User: A glycine in one strand of flowering-plant heat shock protein 70 pairs backbone to backbone with a tryptophan in this nanobody.

Target: MVAVTPLSLGYENMNGDMSAMIPKNTTIPTKIEREVTTFQDNQTSVGIYVLEGERTRAKDDNFLGEFTLDGFPPDLRGVPVINIHFDIDANGILNASAEDKTTGQKKKITITRGTLLKEEIEKMLLEAKKYKSEDEEHKKKVKAKNALEN

Starting nanobody: QVQLQESGGGLVQTGGSLRLSCKASGRTSDIRLMAWSRQAPGKQREFVASITWRIGTAYYSGSVKGRFTVSRDNAKETVYLQMNDLKPEDSAVYYCAAKVGGIWDPYGLDYDYWGRGTQVTVSS

Modelled complex:
Amino acid sequence: MVAVTPLSLGYENMNGDMSAMIPKNTTIPTKIEREVTTFQDNQTSVGIYVLEGERTRAKDDNFLGEFTLDGFPPDLRGVPVINIHFDIDANGILNASAEDKTTGQKKKITITRGTLLKEEIEKMLLEAKKYKSEDEEHKKKVKAKNALEN
Amino acid sequence: QVQLQESGGGLVQTGGSLRLSCKASGRTSDIRLMAWSRQAPGKQREFVASITWRIGTAYYSGSVKGRFTVSRDNAKETVYLQMNDLKPEDSAVYYCAAKVGGIWDPYGLDYDYWGRGTQVTVSS
Repeated sequence: MVAVTPLSLGYENMNGDMSAMIPKNTTIPTKIEREVTTFQDNQTSVGIYVLEGERTRAKDDNFLGEFTLDGFPPDLRGVPVINIHFDIDANGILNASAEDKTTGQKKKITITRGTLLKEEIEKMLLEAKKYKSEDEEHKKKVKAKNALEN
Repeated sequence: QVQLQESGGGLVQTGGSLRLSCKASGRTSDIRLMAWSRQAPGKQREFVASITWRIGTAYYSGSVKGRFTVSRDNAKETVYLQMNDLKPEDSAVYYCAAKVGGIWDPYGLDYDYWGRGTQVTVSS
């Protein structure tokens, strides 16, 4: 028997968009990690908003929880290495966490059940299909903006 | 479009208390974090306290921890700062701030919207 995630799971990125860590229909158990960094000099903490859904804008996706990693030493922005981990076990329990690679400081949130009913999952999938063109145009606009700022 | 309106500042004696309010209006559903900062004359703006919008987790600077309490009332879209055991060094203009979307720093000063500020003066 193969169990899968019905919707993508991820976090809200700097652009206010969903950054998917675990795509929909991924076989569980699974774990994914990604490196992120600070956005201000001397930053010693970071708050993370955990989401599920298929829409590009985080505000259009379902909120699952939030957590904060703190206590990492001040440095120039972009220098700290922070690993974000999404781990789903065989029972479908999501552990989302962040770890500072320098100090080993770690914070996590455990999400034991999806918050959406079957009808709400189906609505999310239908809305993602309905707004696919608009969401893809937003992704292209954000990519072009990021390239110009470099 | 988020507007922030502070109230509750004033003059108080050392050891006294004040309660500041910050009413948010506009697109408040996008708010992730609300915060209080302060700025005394000739000093840089500094973090005081913050609270996450959906869960209500509170964060404090070391200088106010144990004396100040940040709280929120979702129905009124209002954040409060209860300031107890006030000291002359707490005198400053207090600013309410909001972060909408993205990744945030609950101890930082990176906010998208700011209020006009309210004066708190603590006399000896």

How should I read the swaps?

Reply: Every structure and binding change here is computed by a predictive model, not measured. Numbering runs sequentially along each chain. Swapped residues are the binder's, and the partners they touch are the target's.

User: Tyr59 hydrogen-bonds to Thr68, Trp104 lies along Gly47, Ile48 and Tyr49, and Asp105 bonds to Ser45. Do histidine in place of Tyr59, isoleucine in place of Trp104 and threonine in place of Asp105 undermine that interface?

Reply: Yes, they are predicted to undermine it. Ile104 keeps the Gly47 backbone bond but loses Ile48, and the Thr68 and Ser45 bonds disappear. Any of these losses could contribute.

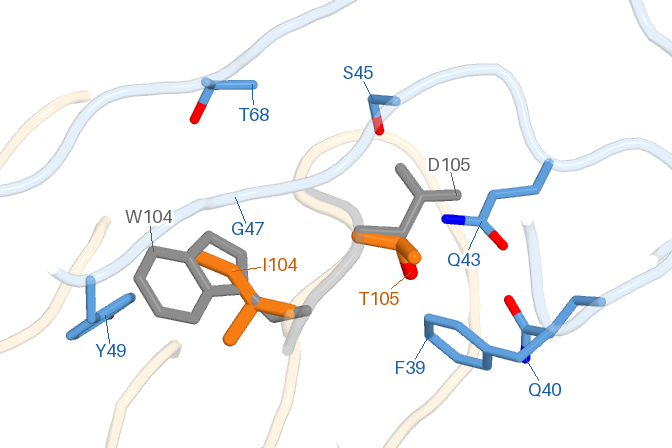
Isoleucine in place of Trp104 and threonine in place of Asp105 near Ser45 and Gly47, with old side chains gray, new ones orange and target residues blue. Each close-up shows one of several predicted models, with close polar atoms joined by dashes; the text follows the consensus of the predictions, so the two can differ.

User: Arg54 rests against Tyr49 and Phe63, Tyr59 against Thr68, and Gly102's backbone bonds to Glu12. What happens with glutamine in place of Arg54, phenylalanine in place of Tyr59 and methionine in place of Gly102?

Reply: Predicted binding falls sharply. No reliable pose emerges, so contacts cannot say which swap is responsible.

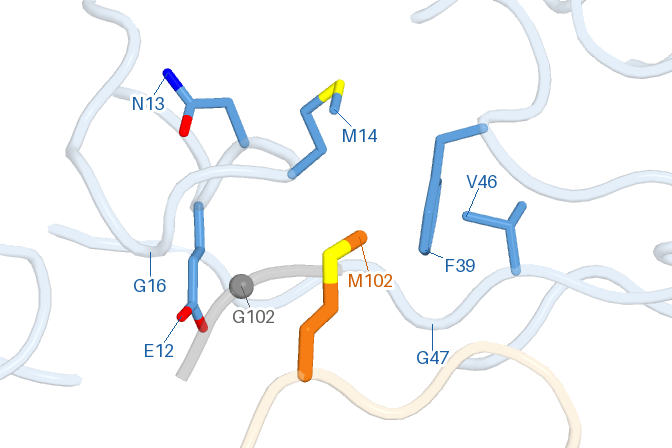
Methionine in place of Gly102, with target Glu12, Asn13 and Met14.

User: Does serine in place of Tyr59, Thr68's partner, strengthen or weaken the complex?

Reply: Neither, in the prediction. Ser59 makes no lasting contact and binder Trp104 slips off Tyr49, so the tyrosine's bond to Thr68 seems dispensable. The starting design stays.

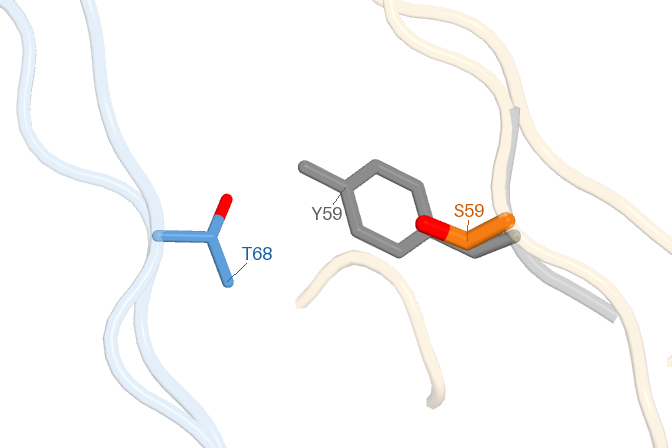
Serine in place of Tyr59, with target Thr68.

User: Asp30 grazes Lys59, Thr57 grazes Glu66, and Asp110 sits against Phe39 and Gln40. Do leucine in place of Asp30, isoleucine in place of Thr57 and proline in place of Asp110 weaken or strengthen binding?

Reply: They greatly weaken predicted binding, leaving the nanobody's placement uncertain. Proline may distort CDR3, but the swaps cannot be separated.

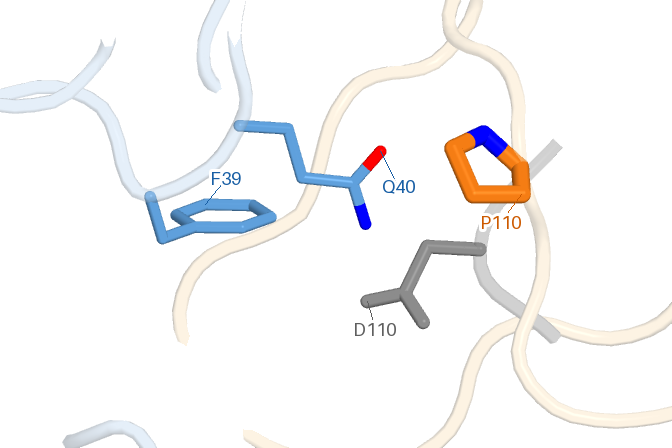
Proline in place of Asp110, with target Phe39 and Gln40.

User: What is the effect of glutamate in place of Gly102, whose backbone bonds to Glu12?

Reply: Negative, and strongly so in the model, which finds no dependable pose. A side chain probably crowds this spot or strains the loop, and target Glu12 may repel the added charge.

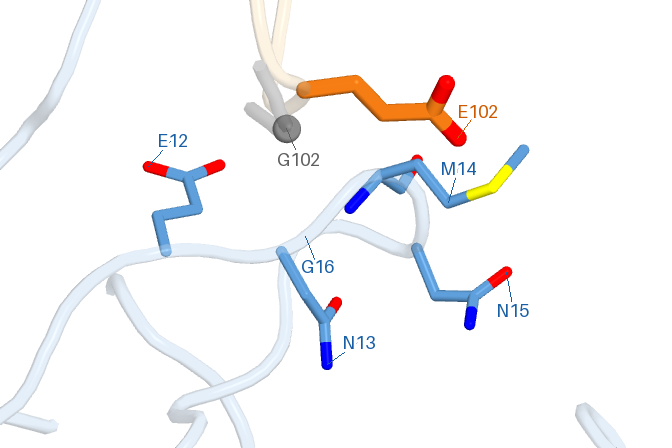
Glutamate in place of Gly102, with target Glu12 through Gly16.

User: Pro106 leans on Thr68. Does leucine in place of Pro106 give better affinity?

Reply: No, predicted affinity is poorer. Leu106 adds a backbone bond to Ser45 and still meets Thr68, but binder Tyr59 stops packing there. Leucine's bulk may outweigh the new bond.

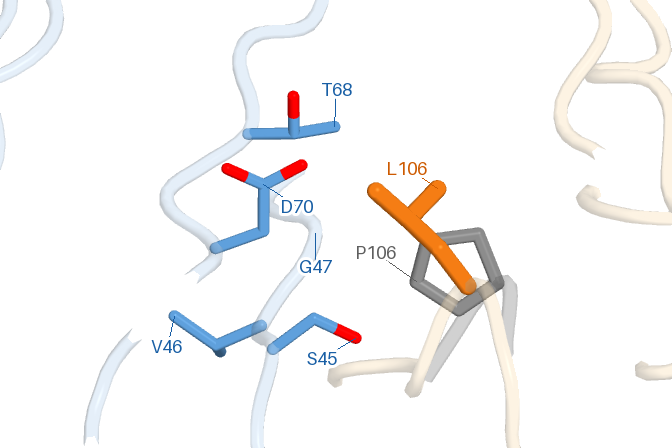
Leucine in place of Pro106, with target Ser45 and Thr68.

User: Ile55 in CDR2 touches Phe63 and Glu66, while Ile103 in CDR3 touches Asn13, Met14, Phe39 and Val46. Do tyrosine in place of Ile55 and phenylalanine in place of Ile103 undermine that fit?

Reply: No, they are predicted to build on it, and both carry forward. Tyr55 adds Gly65 and Ile109, while Phe103 trades Asn13 for Tyr11 and Val36. The rings plausibly fill these largely hydrophobic patches better, though neither earns separate credit.

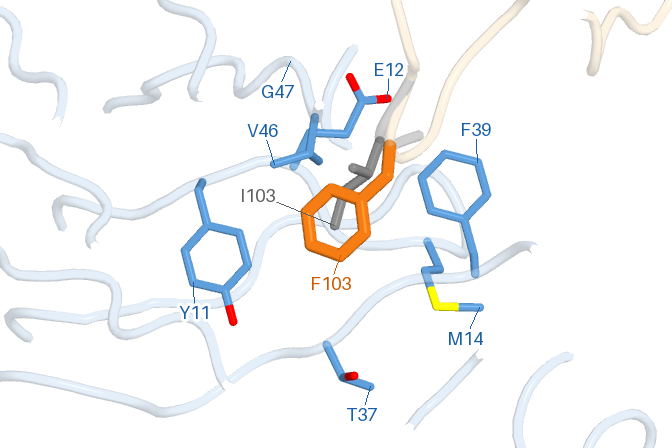
Phenylalanine in place of Ile103, with target Tyr11, Met14, Phe39 and Val46.

User: Ile31 in CDR1 only brushes Tyr49. What happens with leucine in place of Ile31?

Reply: Binding is expected to stay level with the best design so far. Leu31 remains just as peripheral, which may explain why, although binder Asp30 settles against Lys59. The swap is not kept.

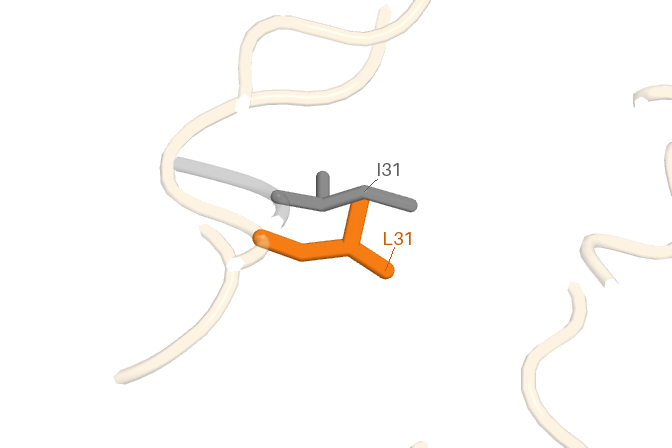
Leucine in place of Ile31, with no target residue near enough to draw.

User: Pro106 now contacts Ser45 and Thr68. Does valine in place of Pro106 strengthen or weaken the complex?

Reply: It strengthens the modelled complex and is kept. Val106 gains a backbone bond to Ser45, as do binder Tyr55 to Glu66, Gly102 to Asn13 and Phe103 to Gly47. Like leucine, valine supplies the backbone NH that proline lacks, but its smaller size probably lets the loop settle.

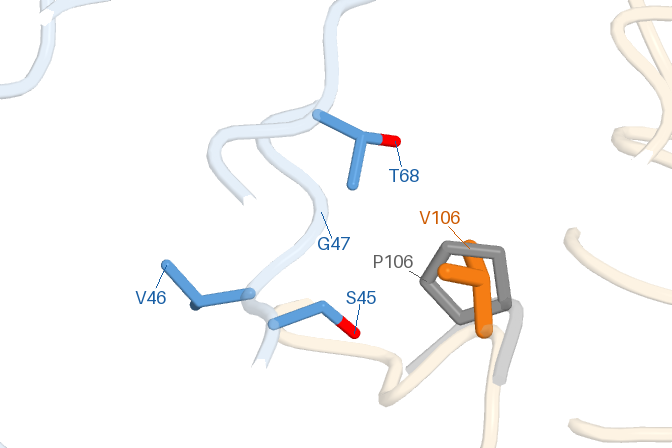
Valine in place of Pro106, with target Ser45, Gly47 and Thr68.

User: Asp30 skims Lys59, while the backbones of Gly102 and Val106 bond to Asn13 and Ser45, respectively. Do glutamate in place of Asp30, asparagine in place of Gly102 and leucine in place of Val106 weaken or strengthen binding?

Reply: They severely weaken computed binding, and no trustworthy pose remains. Earlier single swaps cast suspicion on both 102 and 106.

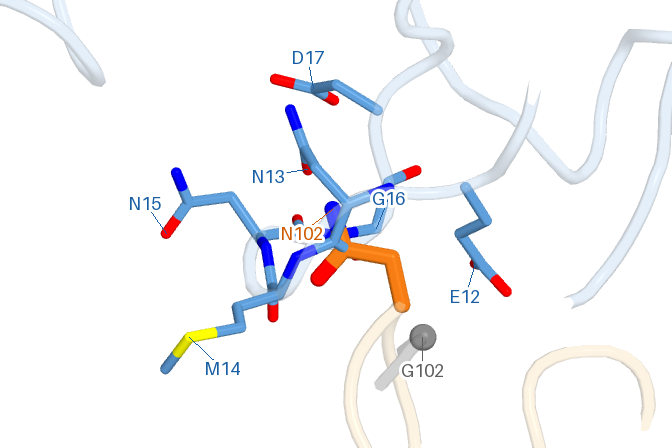
Asparagine in place of Gly102, overlaid on the earlier design's pose, with target Glu12 through Asp17.

User: Val106 bonds to Ser45 and rests on Thr68. What does isoleucine in place of Val106 do to binding?

Reply: Harm, with a large predicted drop. Ile106 keeps the Ser45 bond and reaches Asp70, but binder Trp104 loses its hydrogen bond to Thr68. One extra carbon may be enough to nudge the tryptophan aside.

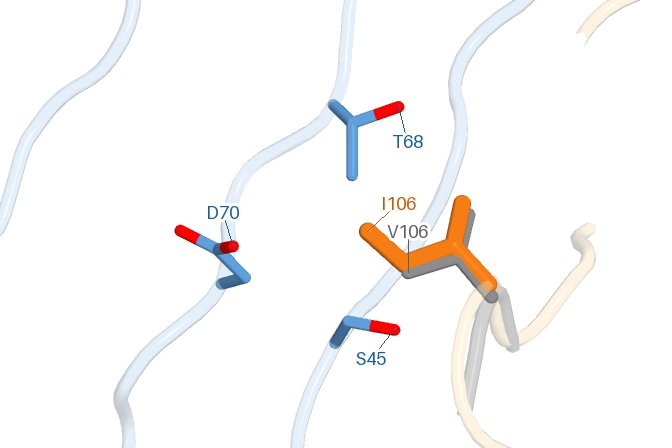
Isoleucine in place of Val106, with target Ser45, Thr68 and Asp70.

User: Arg54 bonds to Tyr49 and touches Phe63, Gly101 hardly reaches the stretch around Met14, and Asp112 has no steady partner. Do isoleucine in place of Arg54, phenylalanine in place of Gly101 and asparagine in place of Asp112 improve affinity over the best design so far?

Reply: Yes, predicted affinity is better, and all three carry forward. Phe101 covers Glu12, Met14, Asn15 and Gly16, Ile54 lies against Tyr49 and Phe63, and Asn112 stays unengaged. The ring's new packing may outweigh CDR2's lost bonds to Glu66, but its share is not isolated.

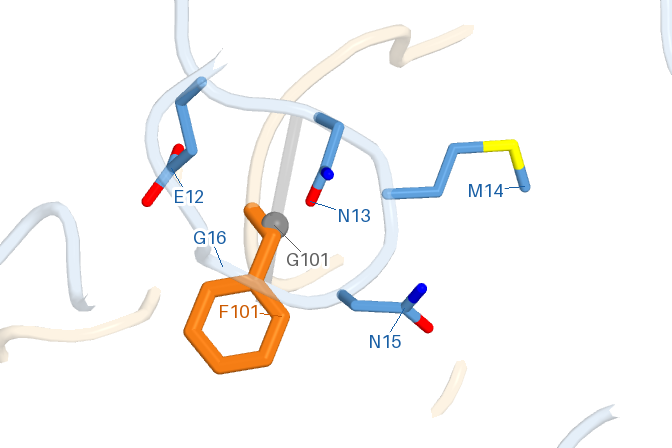
Phenylalanine in place of Gly101, with target Glu12 through Gly16.

User: Tyr55 touches Glu66, while Trp104 spans Gly47, Ile48, Tyr49 and Glu66 and bonds to Thr68. Do serine in place of Tyr55 and phenylalanine in place of Trp104 undermine the best design so far?

Reply: Yes, badly, according to the prediction. Ser55 hydrogen-bonds to Glu66, but Phe104 loses Ile48 and the Thr68 bond. Its smaller ring, lacking tryptophan's NH, is a plausible cause, though serine could contribute.

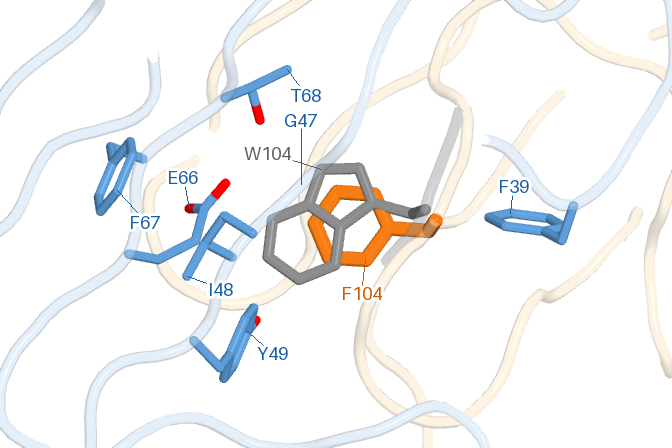
Phenylalanine in place of Trp104, with target Gly47, Ile48, Tyr49 and Thr68.

User: Ile54 meets Tyr49 and Phe63, and Tyr55 meets Glu66. What happens with tyrosine in place of Ile54 and serine in place of Tyr55?

Reply: Predicted binding stays about the same, so neither is kept. Tyr54 retains both partners, and Ser55 bonds to Glu66 through backbone and side chain. Tolerance of serine here points toward Phe104 as the previous round's problem.

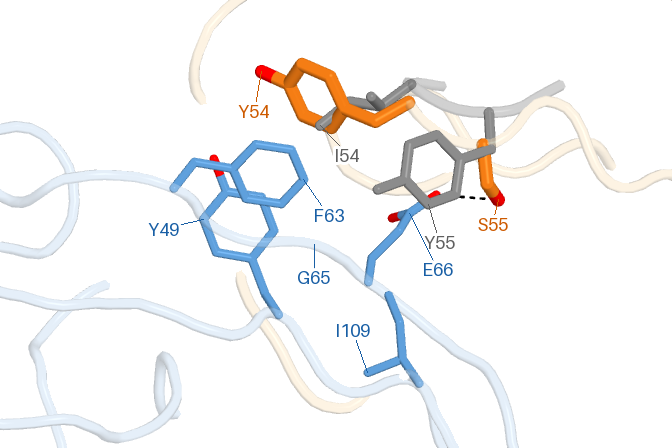
Tyrosine in place of Ile54 and serine in place of Tyr55, with target Tyr49, Phe63 and Glu66.

User: Phe101 covers the Met14 loop, and Gly102 bonds to Glu12 and Asn13. Do histidine in place of Phe101 and arginine in place of Gly102 strengthen or weaken the complex?

Reply: They drastically weaken the modelled complex, leaving no credible pose. That matches every other replacement of Gly102, although histidine may add to the damage.

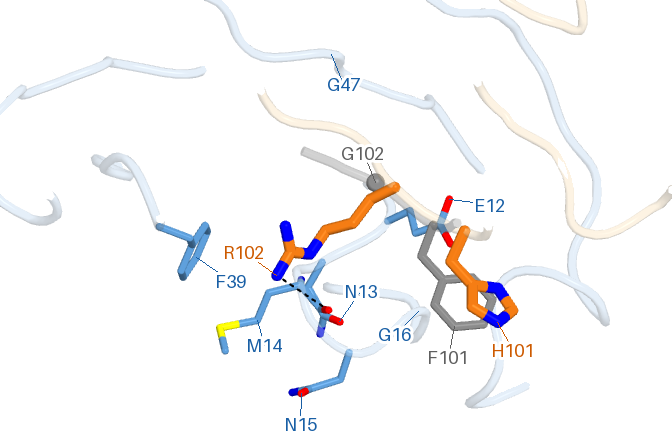
Histidine in place of Phe101 and arginine in place of Gly102, with target Glu12 through Gly16.

User: Phe101 lies over that same loop, and Phe103 nestles among Tyr11, Met14, Val36, Val46, Ile48 and Ile84. What is the effect of glycine in place of Phe101 and histidine in place of Phe103?

Reply: Negative, by a wide predicted margin. Gly101 merely brushes Glu12, His103 contacts only Phe39 and Val46, and binder Gly102 loses its Asn13 bond. Polar histidine probably suits the greasy pocket poorly, and removing the other ring may compound that.

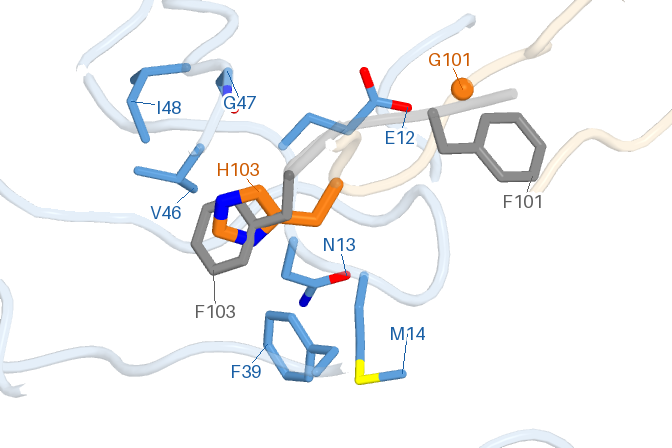
Glycine in place of Phe101 and histidine in place of Phe103, with target Glu12, Met14, Phe39 and Val46.

User: Which design comes out best overall?

Reply: The one carrying Ile54, Tyr55, Phe101, Phe103, Val106 and Asn112. Its interface is confidently modelled, and its predicted binding is far better than the starting design's.

Final nanobody: QVQLQESGGGLVQTGGSLRLSCKASGRTSDIRLMAWSRQAPGKQREFVASITWIYGTAYYSGSVKGRFTVSRDNAKETVYLQMNDLKPEDSAVYYCAAKVFGFWDVYGLDYNYWGRGTQVTVSS

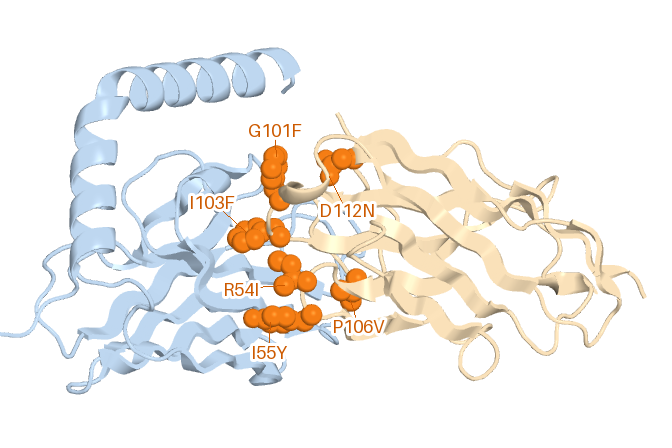
The whole final complex, with the target pale blue, the binder pale orange and changed side chains as orange spheres.

User: What does this target want from a binder?

Reply: The predictions favor a CDR3 whose backbone bonds to target Asn13, Ser45 and Gly47. On the binder, that goes with phenylalanine at 101 over the target's Met14 loop, glycine at 102, and phenylalanine at 103 in the hydrophobic pocket. Tryptophan at 104 supplies both broad packing and a bond to target Thr68, and compact valine suits 106. Binder positions 31, 54, 55 and 59 appear more forgiving.

They disfavor a side chain at 102 and leucine or isoleucine at 106. On the less direct evidence of combined swaps, they also argue against histidine at 103 and smaller side chains at 104.